A histidine stood out among the leucines of the binding site on the target, a BPM/SPOP BACK domain-containing protein from a nematode. The starting nanobody reached this histidine with both CDR2 and CDR3, while the CDR3 backbone also paired with a short strand of the target. All structures and effects on binding described here came from computation, and none was measured in the laboratory.

Target sequence, possibly a single domain of the protein: MCEQALCLNLTNENACETLILADLHSAEQLKHQAIDYINVHANEIMESDGWGCLVRDHPPLLAEVFRALATQQTPPIIMSHPPRKRLKHL

Starting nanobody: EVQLVESGGGLVQPGGSLRLSCAASGRSFSTYGMGWFRQAPGKGRELVASINWSGDRTYYPDSVEGRFTISRDNAKRMVYLQMNSLRAEDTAVYYCAAIELSPTGISYPYWGQGTQVTVSS

Each variant was made by mutating the template, meaning the best nanobody up to that point.

## Variant 1: S50K

S50K put a long, positive side chain in place of a CDR2 serine that hydrogen-bonded to target H25. The variant was a far poorer predicted binder and could not be placed reliably on the target. Lysine may have been too long for this spot.

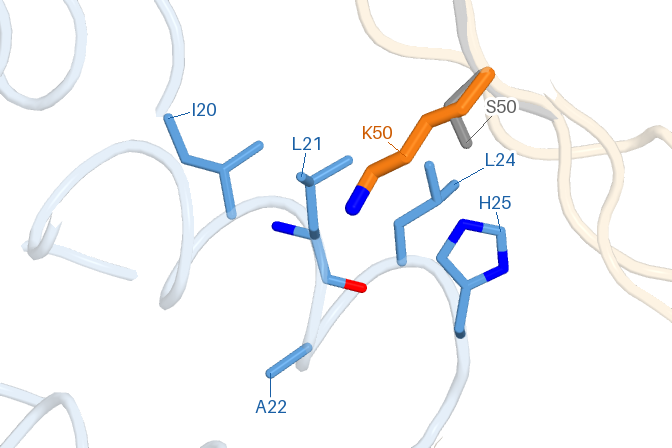
S50K beside target L21, L24 and H25, with the old side chain gray, the new one orange and target residues blue. These views use one predicted model apiece and draw its polar contacts as dashes; a bond that most other predictions lack is treated as absent in the text.

## Variant 2: S50H/L101Y/I106L/Y108F

S50, the partner of target H25, changed along with three CDR3 residues. L101 had touched target H25 and A27, while I106 and Y108 made backbone hydrogen bonds to target L8 and L6. A much poorer predicted binder resulted. Its binding mode was uncertain, and no single mutation could be blamed.

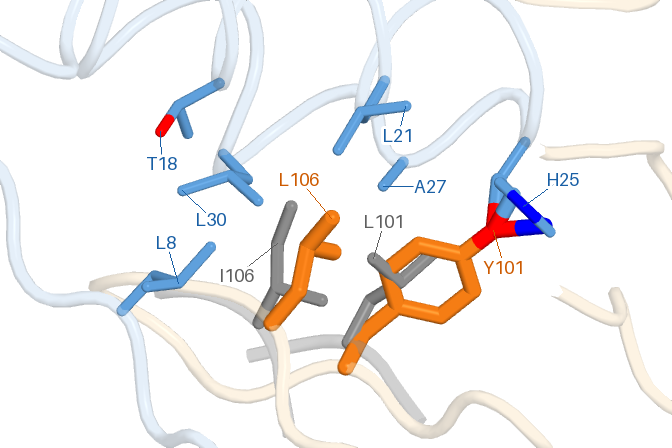
I106L and L101Y near target L8, L21, H25 and A27.

## Variant 3: Y108Q

Y108Q removed the aromatic ring from a CDR3 residue that lay against target L6. This made a far poorer predicted binder, with no dependable pose. Glutamine could in principle form the same backbone hydrogen bond, which suggested that the ring's packing mattered too.

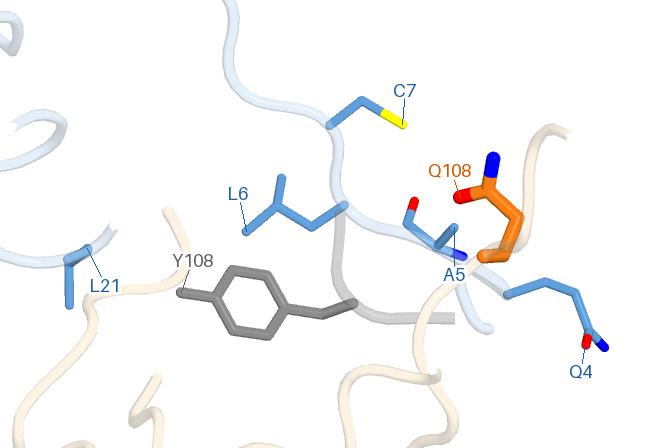
Y108Q near target A5, L6 and C7.

## Variant 4: I99D

I99, which rested on target H25 from CDR3, became aspartate. The variant was a much poorer predicted binder, and its contacts could not be trusted. Shielding a carboxylate from water in a space used by isoleucine was probably costly.

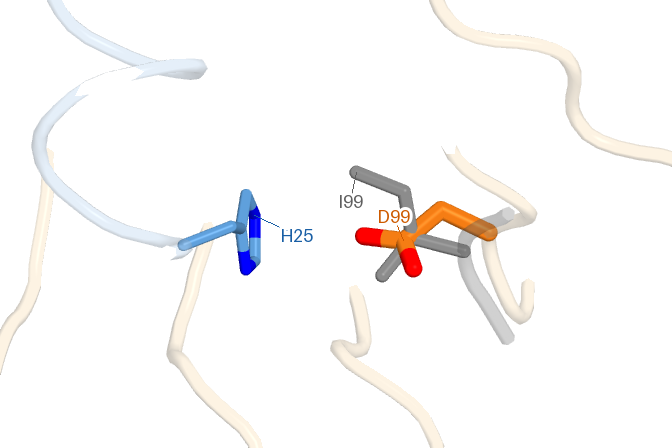
I99D beside target H25.

## Variant 5: Y59N

In CDR2, Y59 hydrogen-bonded to target E17 and lay across helical target residues E17, I20 and L21. Changing it to asparagine gave a far poorer predicted binder with no clear placement. A short amide probably could not cover the same hydrophobic surface.

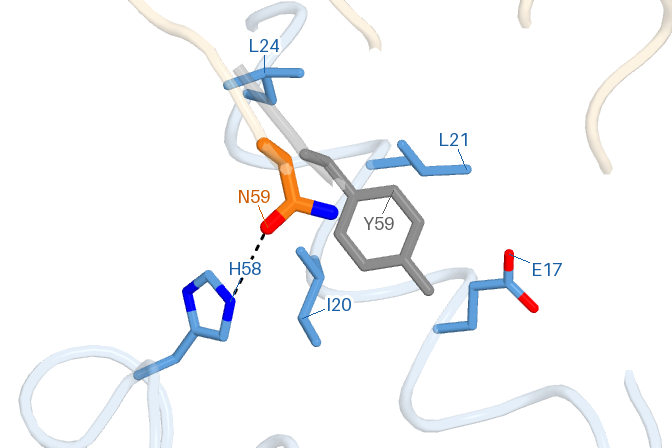
Y59N facing target E17, I20 and L21.

## Variant 6: T58G/Y59G/I106E/S107A

Glycines replaced T58, which grazed target L24, and Y59, which covered target I20 and L21. In CDR3, glutamate replaced I106 against target T18, L21 and L30, and alanine replaced S107 against target C7. The combination was a far poorer predicted binder, lacking a credible pose. Losing the ring and placing a charge among leucines were both plausible causes.

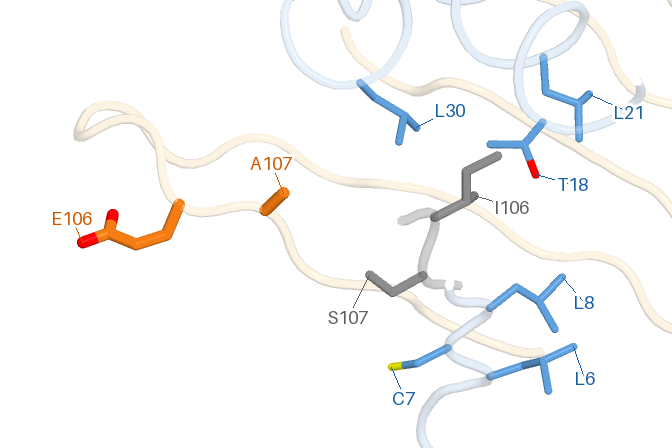
I106E and S107A near target C7, T18, L21 and L30.

## Variant 7: S50R/Y59H/G105I/Y108I

These mutations altered the hydrogen-bond partners of target H25, E17 and L6, along with CDR3 G105, which skimmed target L8 and L30. The result was a much poorer predicted binder. With no reliable complex to inspect, the four effects could not be separated.

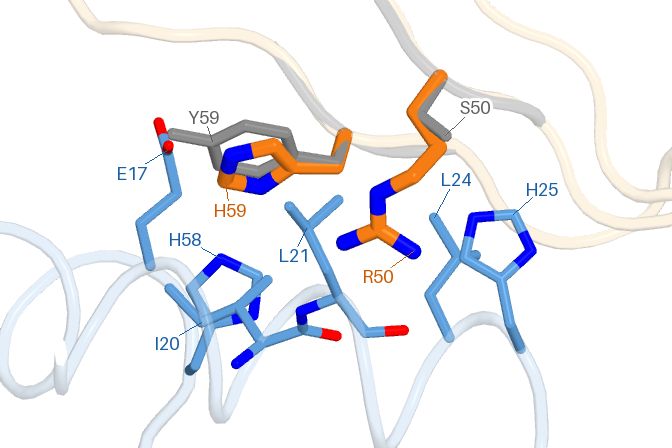
Y59H and S50R near target E17, L21 and H25.

## Variant 8: Y59M

Y59M exchanged the tyrosine on target E17, I20 and L21 for a flexible hydrophobic residue. It was a poorer predicted binder, though less severely so than Y59N. Methionine still touched target I20 and L21 but lost E17, suggesting that both hydrophobic cover and the hydrogen bond contributed.

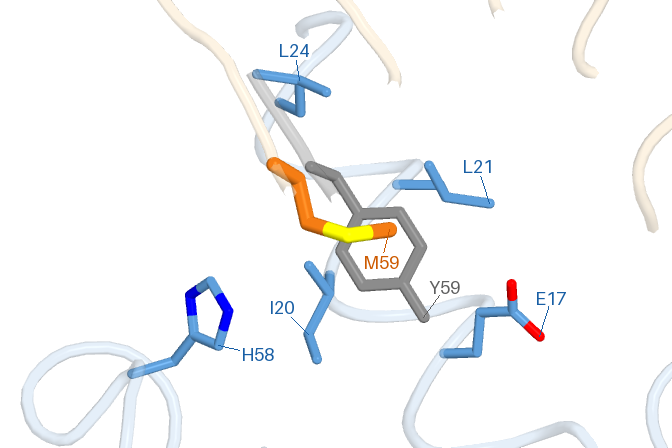
Y59M beside target E17, I20 and L21.

## Variant 9: S50A

S50A removed the hydroxyl from the serine bonded to target H25. This too gave a poorer predicted binder. Alanine only brushed target L21 and L24, so the missing hydrogen bond was the likely cost.

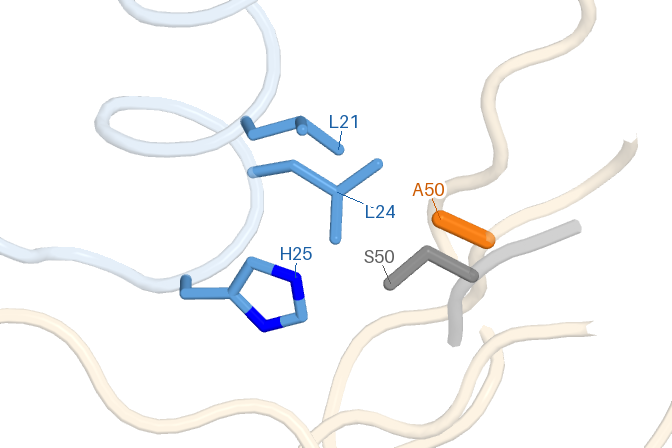
S50A near target L21, L24 and H25.

## Variant 10: P109I

Isoleucine replaced CDR3 P109, which made only marginal contact with target Q4 and A5. The variant was a far poorer predicted binder with an unresolved pose. Those light contacts did not explain the loss, though proline may have held the neighbouring backbone in shape.

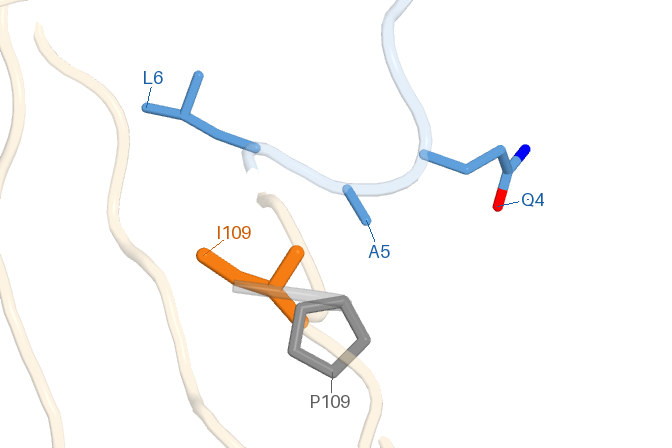
P109I near target Q4, A5 and L6.

## Variant 11: N52D/I99L/L101V/Y108L

CDR2 N52, which touched target L24, became acidic. Other aliphatic residues replaced I99 and L101 on target H25, and leucine replaced Y108 on target L6. Together they made a much poorer predicted binder, with no trustworthy placement. Several of the swaps were chemically mild, but their individual costs remained unknown.

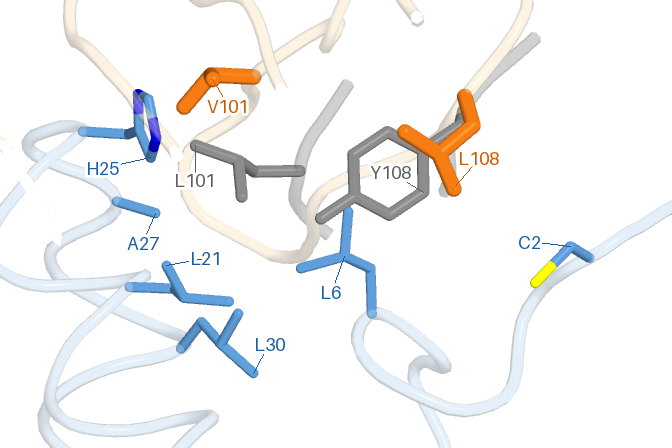
L101V and Y108L near target L6, H25 and A27.

## Variant 12: S102R

S102R lengthened a CDR3 residue that had scarcely reached target L30. The variant was a better predicted binder and became the template. Arginine hydrogen-bonded to target N9, and nanobody T104 gained a backbone hydrogen bond with target L10. The benefit probably came from extending the grip of CDR3 beyond the target strand.

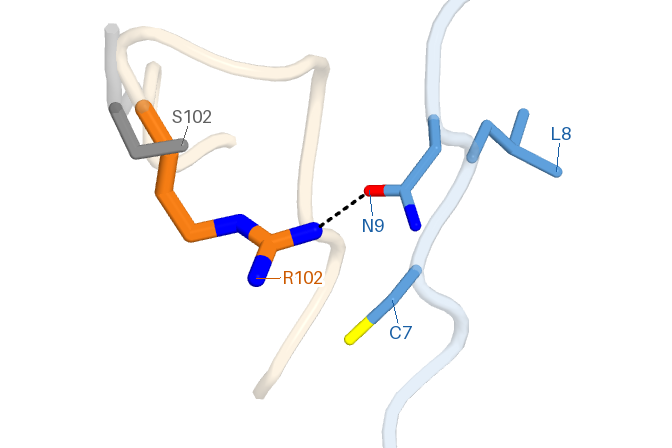
S102R beside target C7, L8 and N9.

## Variant 13: Y108E

On the new template, glutamate replaced the tyrosine that met target L6. A far poorer predicted binder emerged, without a convincing pose. As with glutamine, a polar side chain seemed a weak substitute for a ring against leucine.

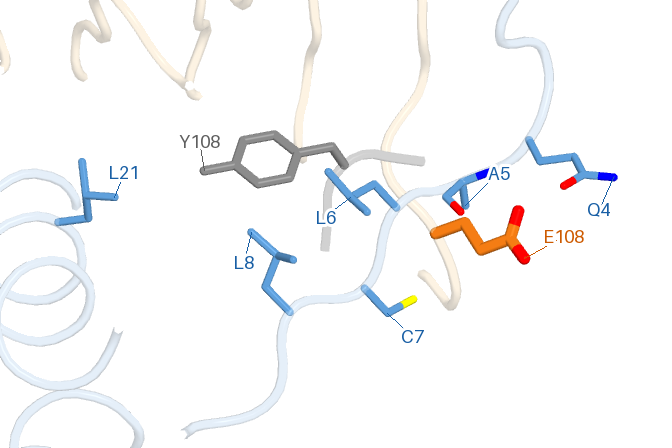
Y108E near target L6, C7 and L8.

## Variant 14: R57K

Lysine replaced CDR2 R57, which touched target L24 and held target D23 through a salt bridge and a hydrogen bond to its backbone. The variant was a comparable predicted binder and was not kept. Lysine retained only the L24 contact, while nanobody L101 picked up target L30. Either the D23 bonds added little or the new packing offset their loss.

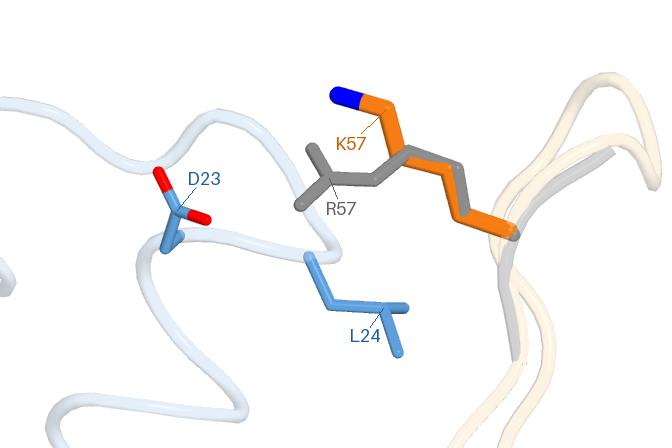
R57K beside target D23 and L24.

## Variant 15: M34I

M34I changed a CDR1 residue at the very edge of contact with target H25. It was neither a better nor a poorer predicted binder, so the template stayed. Isoleucine was just as peripheral, which probably explained the indifference.

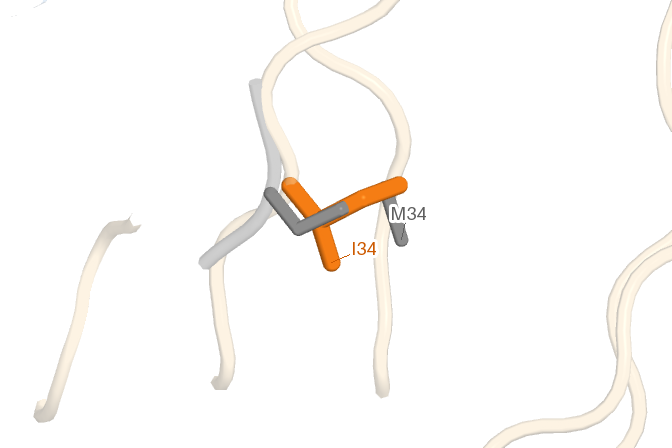
M34I, with no target residue close enough to be drawn.

## Variant 16: Y59K/L101F/P103Y/T104Y

Lysine replaced Y59 on target E17, I20 and L21. Aromatic rings replaced L101 on target H25 and A27, P103 on target Q29, and T104, the backbone partner of target L10. This was a far poorer predicted binder whose position was uncertain. Earlier variants made the loss of Y59 a suspect, but crowding in CDR3 could also have contributed.

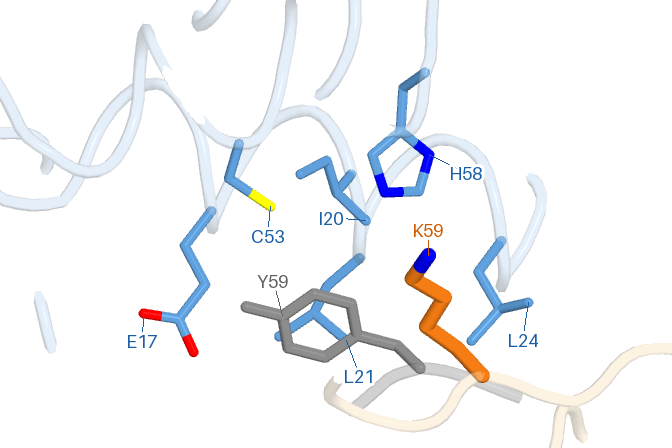
Y59K near target E17, I20 and L21.

## Variant 17: I106F

I106F enlarged the residue that packed against target T18 and L21 and paired its backbone with target L8. The variant was a poorer predicted binder. Phenylalanine touched target L8, L21 and L30, and framework R45 gained a hydrogen bond to target Q4. However, the CDR3 backbone bonds to target L6, L8 and L10 disappeared, as did the P103 contact with target Q29. The ring probably pushed the loop out of alignment.

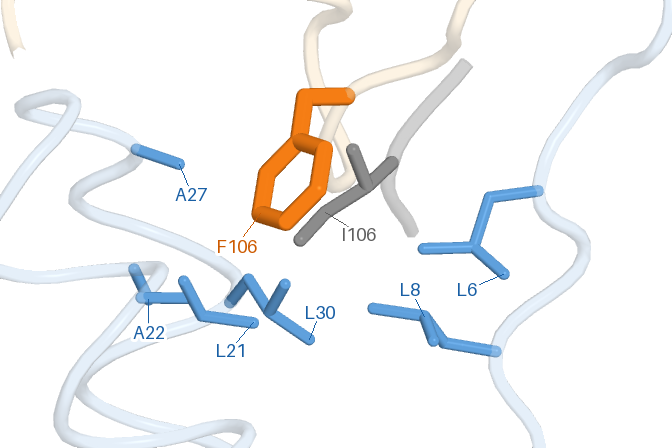
I106F among target L8, L21 and L30.

## Variant 18: S50N

S50N put an amide in place of the hydroxyl facing target H25. A better predicted binder resulted, and the mutation joined S102R in the template. Asparagine kept a hydrogen bond to H25 and added packing on target L21, although nanobody L47 and I99 lost their respective contacts with L21 and H25. It seemed to offer the polarity that alanine lacked without the length or charge of lysine.

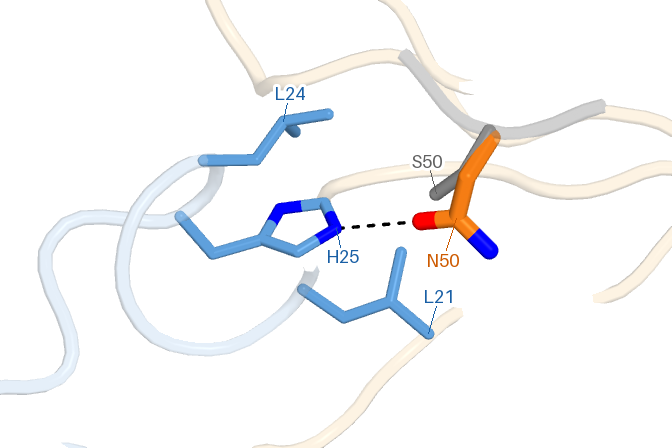
S50N beside target L21, L24 and H25.

## Variant 19: T58V/R102H/T104N/G105Y

These mutations replaced R102 and T104, the hydrogen-bond partners of target N9 and L10, and two lightly engaged residues: T58 near target L24 and G105 near target L8, N9 and L30. The variant was a better predicted binder and became the template.

Both hydrogen bonds were lost, and V58, H102 and N104 made only glancing contacts. Y105, however, packed against target C7 and N9, while nanobody I99 regained target H25 and I106 regained target L30. The added packing may have outweighed the lost bonds, but no mutation was tested alone.

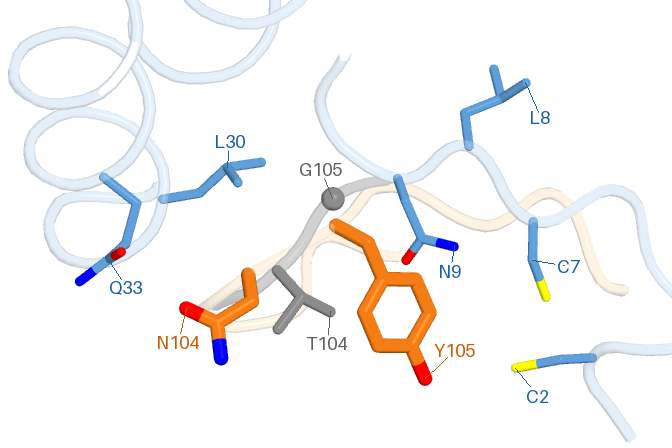
G105Y and T104N near target C7, N9, L30 and Q33.

## The final design and its lessons

Variant 19 was the best overall and a far better predicted binder than the start, with a confidently modelled interface. Relative to the starting nanobody, it carried S50N/T58V/S102H/T104N/G105Y.

Final nanobody: EVQLVESGGGLVQPGGSLRLSCAASGRSFSTYGMGWFRQAPGKGRELVANINWSGDRVYYPDSVEGRFTISRDNAKRMVYLQMNSLRAEDTAVYYCAAIELHPNYISYPYWGQGTQVTVSS

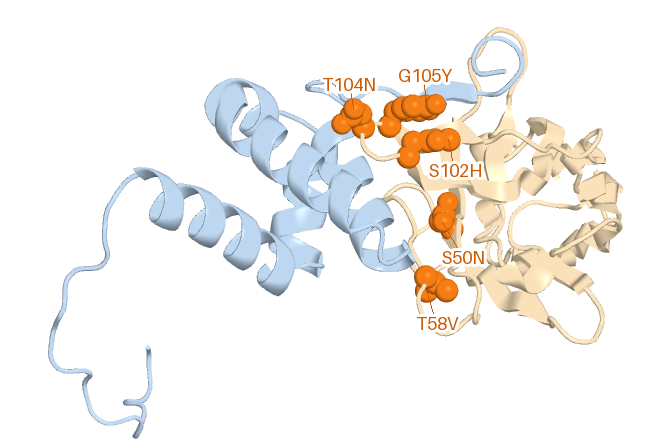
The final complex, with the target pale blue, the nanobody pale orange and side chains that differ from the start as orange spheres.

Along the target strand, the predictions favored a CDR3 whose backbone paired with target L6 and L8, with isoleucine at 106, tyrosine at 108 and proline at 109. Tyrosine at 105 added packing there, though only as part of a combination. Around target H25, they favored a compact, neutral hydrogen-bonding residue at nanobody position 50, asparagine being the best tried, supported by hydrophobic I99 and L101. Nanobody position 59 did best with tyrosine, which both covered target I20 and L21 and bonded to target E17.

The predictions argued against lysine or alanine at nanobody position 50, aspartate at 99, a bulky ring at 106, isoleucine at 109, and losing the ring at 59 or 108. Conservative mutations at 34 and 57 were tolerated but brought no predicted gain.